# Minibinder variants against a 2Fe-2S cluster binding protein

The target is a bacterial 2Fe-2S iron-sulfur cluster binding domain-containing protein.

Target sequence: MQRLRINGEQVAVEVRGAESLAAVLRDRVGLTGTKIACERGECGACTVLVEGRPTMSCIQPAALVAGEVETIEGLADEIRDLREEFADRGAFQCGFCTPGQLVRAAALLREEAARAGLDPDVVRHQMSGNICRCTGYQAIVAAVVDVAERRAGADA

Starting binder: PPTIADVILAYIEEVARDGSREDIRRLASMLYRALVEGQRRGFKGADELTPEELEELRAAIRRLARQ

Modelled complex:
């Protein structure tokens, strides 16, 4: 029996052998906002945060998870402005890619450097691992940059 | 205190000893992707592995995959 901390709650899960974190989140905990596509760590659809770091949950053994797991469900309040900006810019083309992109962007926006705003080229580089053929990444990059600037202005 | 490499090796040995054939294959695939091919997006702490630790893990993953 493994105890996982997921979105601020302790969850007791019987991890089966080499079960991935993605499988546990979806099949045992019922958190289906974490999408599974490639299962090879290539597309990023399965991205969650482990101790605040972007982690491809489909290649993370659940038994080796240490620390808090945050999924798109748990990040909902934190990224409300980001989700709204994605929608305003038409960055929602495919439901499979967007949750992982939002989670990756949330981690980027938490970084100390993001408090002063983000260079679009930096955002493009950092988001490149969450590839989506359905959505133009220019809209995604612009949304993240805009949210970073708005959050920086609010802290001023 | 055990290193992240020690923790991973211990888990590999546990699965090799007690795991089903499917568990062994799944773990080998996941670790290969996470540690050997997709390191940037693998485990928290995988970027702290030395080249020597990575080679040891690579060898252990290969042994696991042959089962």
């Amino acid at each position: 029996m493994q105890r996982l901390r997921i979105n601020g709650e302790q969850v007791a899960v019987e991890v089966r052998g080499a079960e991935s974190l993605a499988a546990v989140l979806r099949d045992r905990v019922g958190l289906t906002g974490t999408k599974i596509a490639c299962e090879r760590g290539e597309c990023g659809a399965c991205t969650v945060l482990v101790e605040g770091r972007p982690t491809m949950s489909c290649i993370q053994p659940a038994a080796l998870v240490a620390g808090e797991v945050e999924t798109i469900e748990g990040l909902a309040d934190e990224i409300r402005d980001l989700r709204e900006e994605f929608a305003d810019r038409g960055a929602f083309q495919c439901g499979f890619c967007t949750p992982g992109q939002l989670v990756r962007a949330a981690a980027l926006l938490r970084e100390e450097a993001a408090r002063a705003g983000l260079d679009p080229d930096v955002v493009r580089h950092q988001m490149s691992g969450n590839i989506c053929r359905c959505t133009g990444y220019q809209a995604i990059v612009a949304a993240v940059v805009d949210v970073a600037e708005r959050r920086a202005g609010a802290d001023a | 205190p055990p290193t992240i490499a020690d923790v991973i090796l211990a888990y590999i040995e546990e699965v090799a000893r007690d795991g089903s054939r499917e568990d062994i294959r799944r773990l080998a695939s996941m670790l290969y992707r996470a540690l050997v091919e997709g390191q940037r997006r693998g485990f928290k702490g995988a970027d702290e592995l030395t080249p020597e630790e990575l080679e040891e893990l690579r060898a252990a993953i290969r042994r696991l995959a042959r089962q």

All structures here are computed, and every effect on binding is a prediction drawn from a modelled interface, not a measurement.

## The second helix and the loop after it

We begin with p.Met30Leu. On the binder's second helix, Met30 rests against the target's Ala18, Ser20, Ile59 and Pro61. Predicted affinity falls sharply, and the starting design remains our template. The variant has no reliable docked position, so we can only infer why: leucine is also hydrophobic, but shorter and branched, and may not span the patch as flexible methionine does.

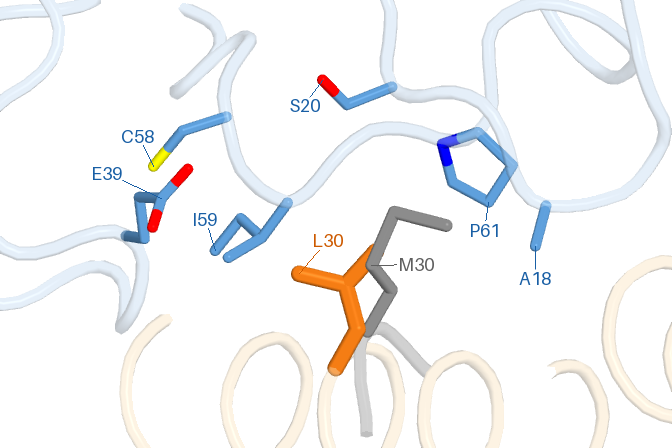
Position 30 in p.Met30Leu, old side chain gray and new one orange, with target residues including Ala18, Ser20, Ile59 and Pro61 in blue. Only one of the repeated predictions is pictured each time, with dashes for its possible hydrogen bonds; the text follows the consensus of the predictions, so the two can differ.

Now to the loop, with p.Phe43Gln. The binder's Phe43 lies against the target's Pro61 and Leu64. Predicted affinity decreases, and the change is dropped. No convincing complex emerges, plausibly because a polar amide covers these nonpolar residues less well than an aromatic ring.

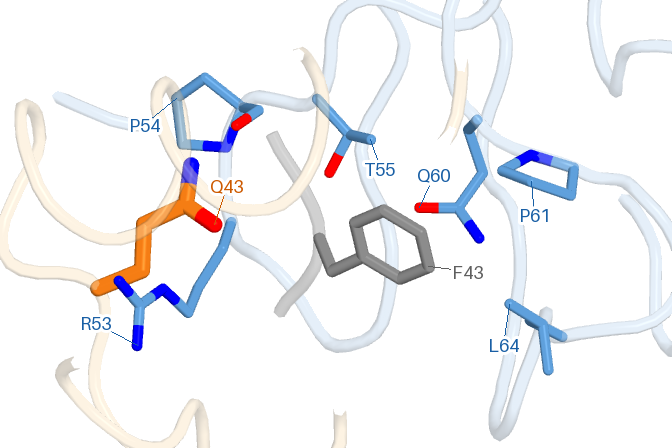
The p.Phe43Gln variant laid onto the template's pose, near target Gln60, Pro61 and Leu64.

Consider p.Ile8Leu + p.Arg26Met + p.Leu27Lys + p.Phe43His. In the template, Ile8 grazes the target's Leu64, Arg26 meets its Ala18, Leu27 meets its Pro61, and Phe43 covers its Pro61 and Leu64. The result is a steep fall in predicted affinity, with placement left uncertain. More polar side chains around the target's Pro61 could be responsible, but these changes cannot be judged separately.

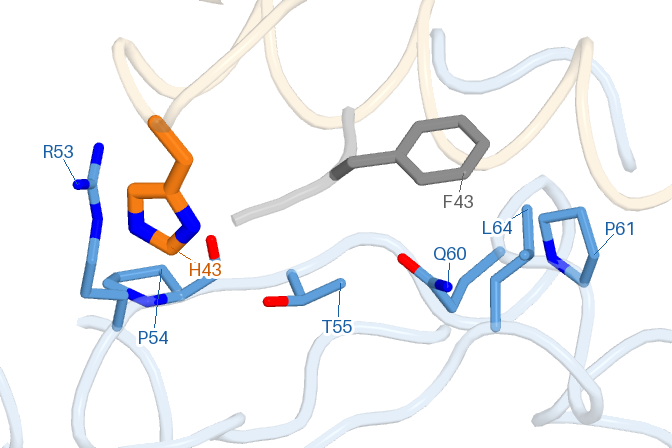
The p.Phe43His change laid onto the template's pose, near target Gln60, Pro61 and Leu64.

With p.Leu27Glu, we alter only the binder leucine that sits on the target's Pro61. Predicted affinity decreases greatly. The binder finds no dependable pose, and a likely reason is the cost of stripping water from a carboxylate beside a proline ring that cannot pair with it.

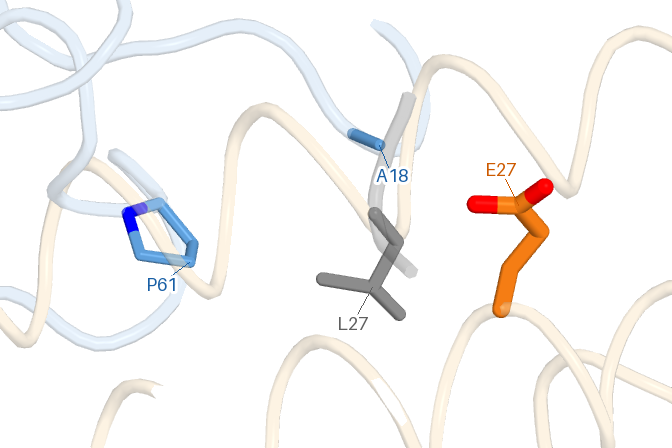
The p.Leu27Glu variant laid onto the template's pose, beside target Ala18 and Pro61.

Next comes p.Val7Ile + p.Met30Tyr + p.Arg41Phe + p.Phe43Lys. The binder's Val7 brushes the target's Leu64, while Met30 and Phe43 flank the target's Pro61. Binder Arg41 lies against target Gly129 and hydrogen-bonds to its backbone, and also pairs backbone to backbone with target Met56. Predicted affinity falls a long way, and the docking becomes unreliable. Crowding at position 30, charge at 43 or the loss of the arginine could each contribute.

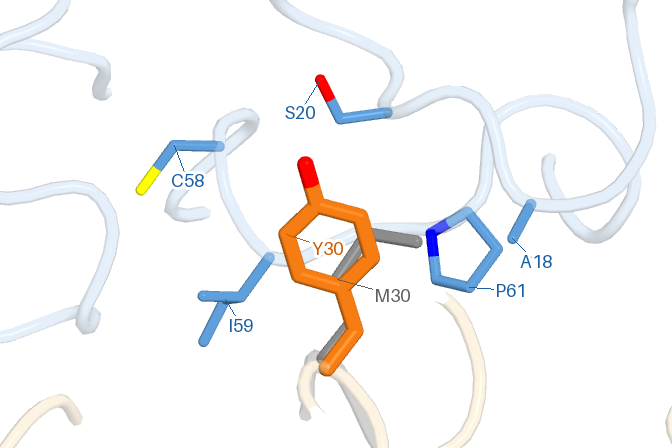
The p.Met30Tyr change among target Ala18, Ser20, Ile59 and Pro61.

In p.Arg26Leu + p.Leu31His + p.Phe43Ile + p.Lys44Arg, the binder's Arg26 starts out on target Ala18, Leu31 just reaches target Pro61, Phe43 covers target Pro61 and Leu64, and Lys44 leans on target Glu51. We see a large decrease in predicted affinity. There is no trustworthy pose to inspect; thinner nonpolar cover over the proline is one possible cause.

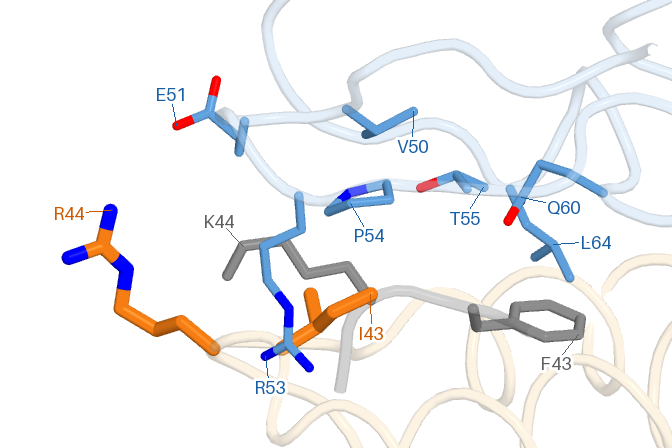
The p.Lys44Arg and p.Phe43Ile changes laid onto the template's pose, near target Val50, Glu51, Gln60 and Leu64.

Take p.Val7Met + p.Leu31Ile + p.Arg33Glu + p.Phe43Leu. The binder's Val7 and Leu31 lightly touch target Leu64 and Pro61, respectively, and Phe43 contacts both. Binder Arg33 lies against target Ile59 and Arg40, close to the latter's like charge. Predicted affinity falls heavily, again without a settled pose. Glutamate should suit a neighboring arginine, but any benefit seems to be outweighed, perhaps by the loss of the ring at 43.

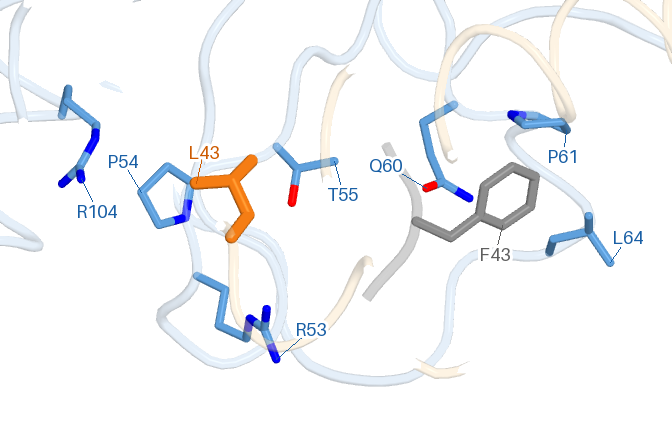
The p.Phe43Leu change laid onto the template's pose, near target Gln60, Pro61 and Leu64.

## Around the target's Met56 and Pro61

Our next change is p.Gly42Tyr. This binder loop glycine has no side chain and only skims the target's Thr55 and Gln60. Predicted affinity rises sharply, and the variant becomes the template. Tyr42 nestles against the target's Thr47, Pro54, Met56, Arg104, Gly129 and Asn130, hydrogen-bonding to Arg104 and Asn130. Its backbone also pairs with that of target Met56. The ring probably fills space that glycine left empty, and replacing glycine may also steady the loop.

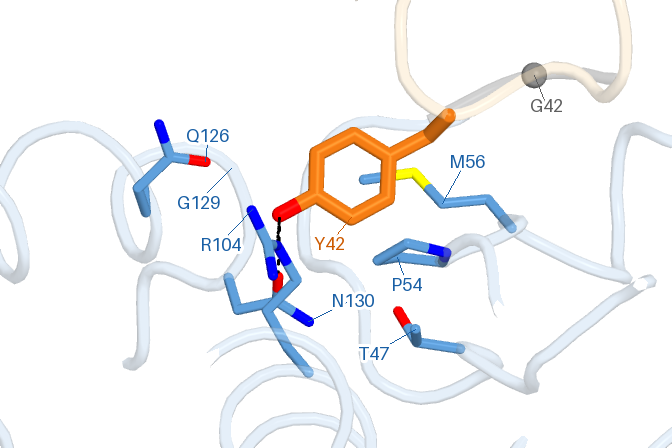
The p.Gly42Tyr change, with the old binder laid onto the new pose, among target Thr47, Pro54, Met56, Arg104, Gly129 and Asn130.

On this template we try p.Leu27Asn, where the binder's leucine touches target Ala18 and Pro61. Predicted affinity decreases steeply, and no firm pose is found. Asparagine is near leucine in size but polar and less suited to a helix, so this position appears to need more than the right bulk.

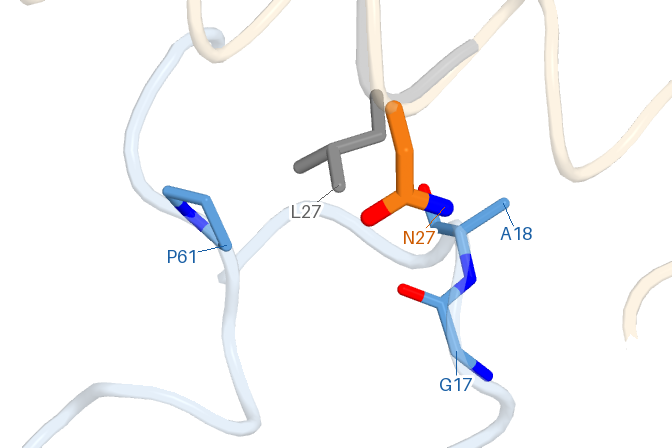
The p.Leu27Asn change beside target Gly17, Ala18 and Pro61.

What about p.Tyr42Leu? The binder's tyrosine reaches from target Pro54 and Met56 across to its hydrogen-bond partners, target Arg104 and Asn130. Predicted affinity falls drastically, so tyrosine stays. The complex can no longer be placed with confidence, suggesting that leucine, like glycine, lacks the reach and flat surface this site favors.

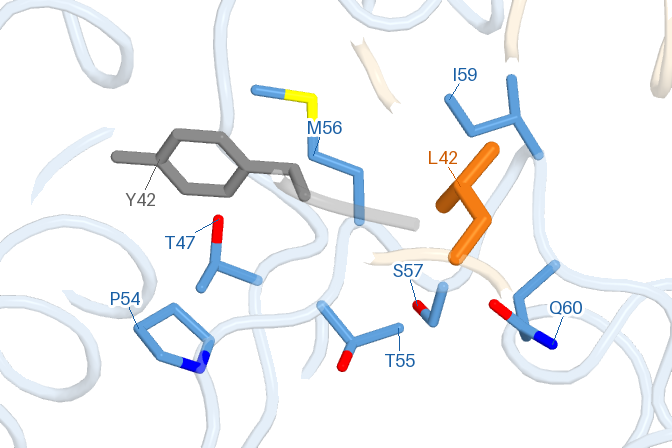
The p.Tyr42Leu variant laid onto the template's pose, near target Thr47, Pro54 and Met56.

Further along the loop is p.Lys44Ala. The binder's Lys44 contacts target Val50 and Glu51, and its backbone hydrogen-bonds to target Gln60. Predicted affinity increases, giving us a new template. Ala44 keeps the Val50 contact and the backbone bond but leaves Glu51. Meanwhile, binder Tyr42 loses its contact with target Arg104 and its hydrogen bonds to Arg104 and Asn130. These losses do not explain a gain; perhaps a small side chain simply lets the loop settle more easily.

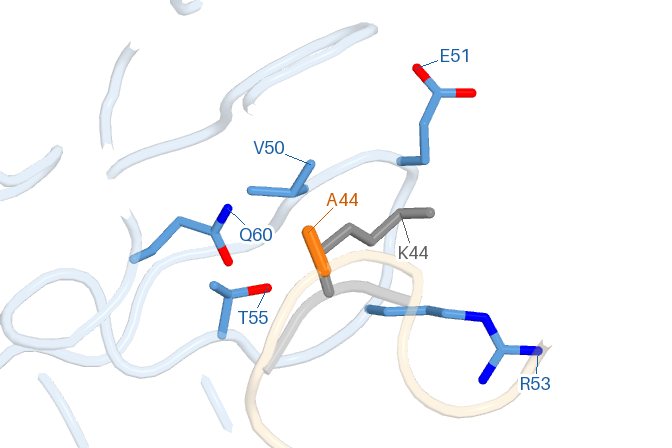
The p.Lys44Ala change near target Val50, Glu51 and Gln60.

We return to p.Phe43Gln, now that the binder's ring lies on target Gln60 and Pro61. This time the fall in predicted affinity is large. Gln43 makes only glancing contact with Gln60, and binder Tyr42 loses its backbone bond to target Met56, although binder Arg33 picks up target Ile59. The phenylalanine may both cover the target and hold the neighboring backbone in place.

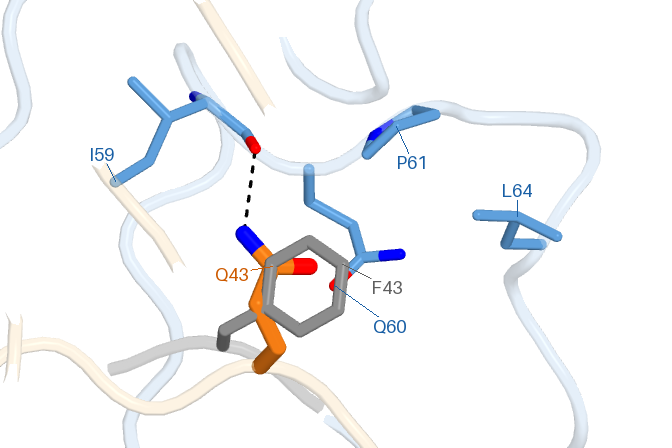
The p.Phe43Gln change near target Ile59, Gln60, Pro61 and Leu64.

## The charged rim and the helix face

In p.Asp47Glu, we lengthen a binder loop residue that forms a salt bridge with the target's Arg53. Predicted affinity is essentially unchanged, and the template keeps aspartate. Glu47 preserves the bridge and also lies against the arginine, so either acid seems able to reach this partner.

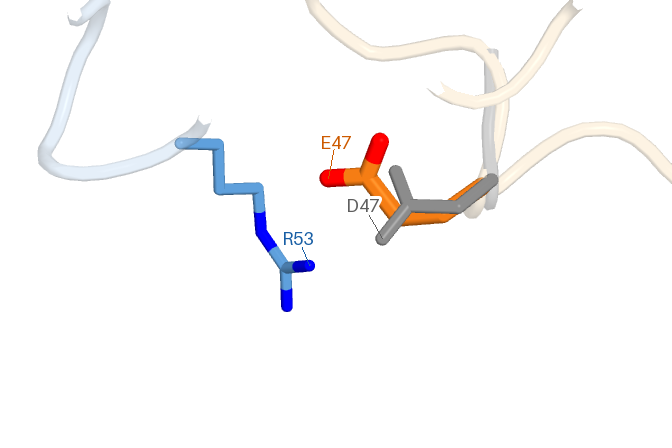
The p.Asp47Glu change beside target Arg53.

Then comes p.Arg33Thr. The binder's Arg33 rests against the target's Arg40, positive charge near positive charge. Predicted affinity holds about level, and the change is not kept. Thr33 touches target Arg40 and Ile59 without that repulsion. Perhaps water already screens the charges, leaving little to gain.

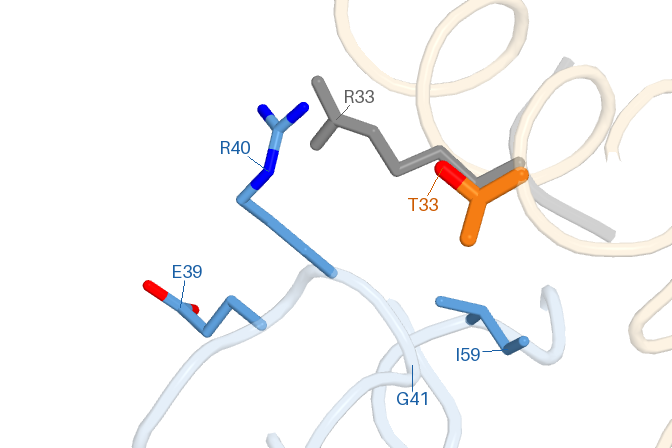
The p.Arg33Thr change near target Arg40 and Ile59.

With p.Leu31Lys, we replace a binder helix residue now in contact with target Pro61. Down goes predicted affinity, by a wide margin, and the binder has no well-defined placement. Lysine may put charge where the proline needs nonpolar cover, or disturb the binder's own packing.

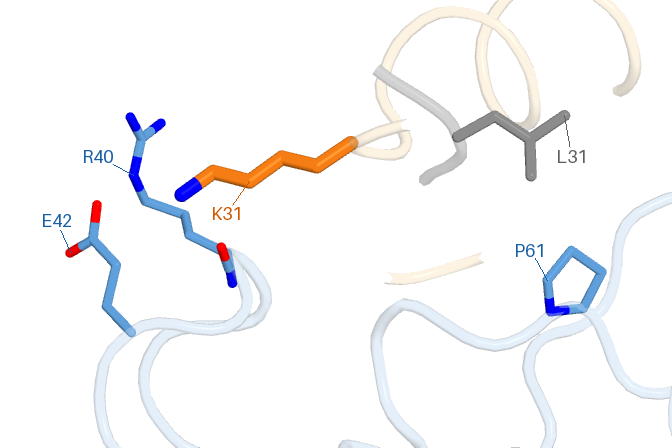
The p.Leu31Lys variant laid onto the template's pose, near target Arg40, Glu42 and Pro61.

One helical turn back is p.Leu27Phe, where the binder's leucine also sits on target Pro61. Predicted affinity decreases greatly, with no credible pose. Phenylalanine is nonpolar but may be too bulky. Together with the glutamate and asparagine results, this suggests that both shape and hydrophobicity matter here.

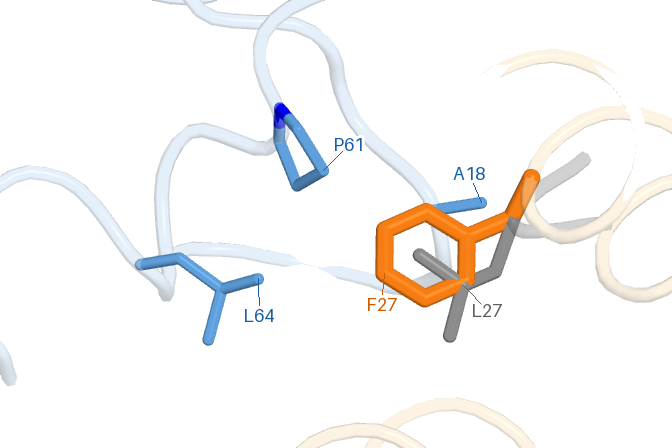
The p.Leu27Phe change near target Ala18, Pro61 and Leu64.

Now take p.Leu27Pro + p.Gln39Gly + p.Phe43Ile + p.Asp47Glu. The binder's Leu27 meets target Pro61, Gln39 grazes target Gly41 and Ile59, Phe43 lies on target Gln60 and Pro61, and Asp47 pairs with target Arg53. Predicted affinity falls steeply, and the pose is unresolved. Glu47 was neutral alone, so suspicion rests on the others, especially a helix-breaking proline and the missing aromatic ring.

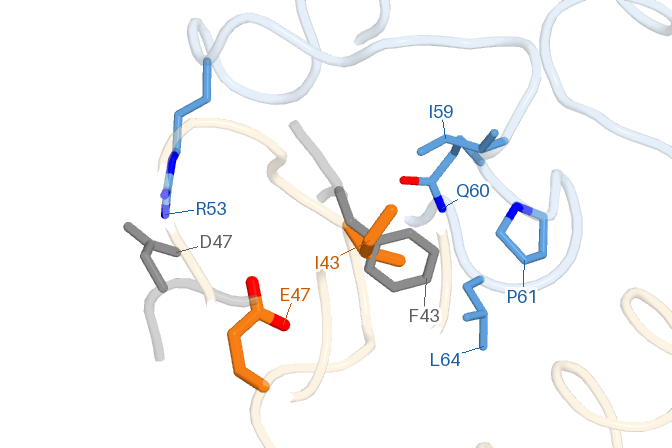
The p.Phe43Ile and p.Asp47Glu changes near target Arg53, Gln60 and Pro61.

We turn to p.Asp6Glu + p.Arg33His + p.Glu37Lys + p.Glu48Arg. Of these binder residues, only Arg33 has a steady target contact, with the like-charged Arg40. Predicted affinity rises, and this variant becomes the template. His33 still touches target Arg40, Lys37 forms a salt bridge with target Glu42, and Glu6 and Arg48 make no lasting contact. Better charge matching is a reasonable explanation, though no single change can be credited, and removing the charge at 33 alone made little difference.

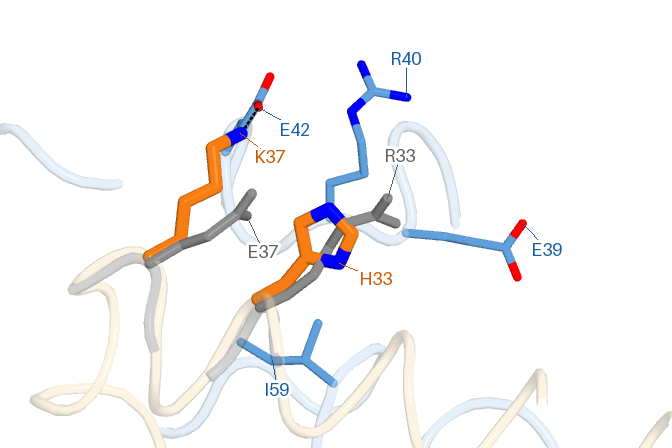
The p.Arg33His and p.Glu37Lys changes near target Glu39, Arg40, Glu42 and Ile59.

## What this target asks of a binder

That template is the best design overall, with a confidently modelled interface and a predicted affinity far above the start. It carries p.Asp6Glu + p.Arg33His + p.Glu37Lys + p.Gly42Tyr + p.Lys44Ala + p.Glu48Arg.

Final binder: PPTIAEVILAYIEEVARDGSREDIRRLASMLYHALVKGQRRYFAGADRLTPEELEELRAAIRRLARQ

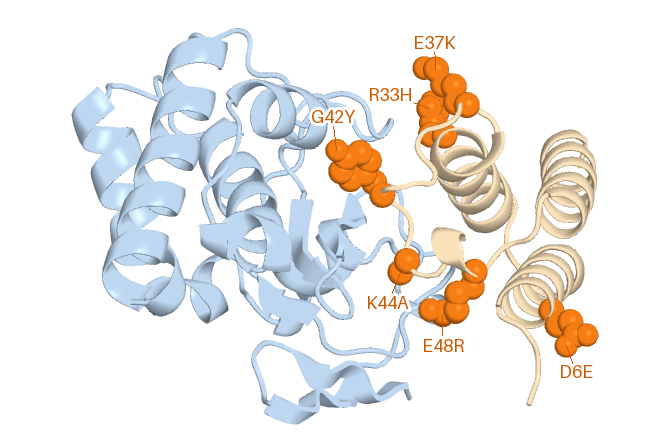
The whole final complex, target pale blue and binder pale orange, with side chains that differ from the start as orange spheres.

The predictions favor close-fitting nonpolar cover around the target's Pro61, supplied by the binder's Leu27, Met30, Leu31 and Phe43. Binder Ile8 and Tyr11 extend that cover to target Leu64, though neither was tested alone.

In the binder's loop, they favor tyrosine at 42, lying on target Pro54 and Met56 with its backbone bonded to Met56. Its hydrogen bonds to target Arg104 and Asn130 appear dispensable. At 44, alanine is preferred to lysine and retains the backbone bond to target Gln60.

The rim seems more forgiving. Either acid at binder position 47 pairs with target Arg53, position 33 accepts several side chains, and lysine at 37 may help by pairing with target Glu42.

What the predictions discourage is polarity or charge at binder positions 27, 31 and 43, and glycine or leucine at 42. Even hydrophobic swaps, such as phenylalanine at 27 or leucine at 30, are disfavored, so match the shape of this patch as well as its chemistry.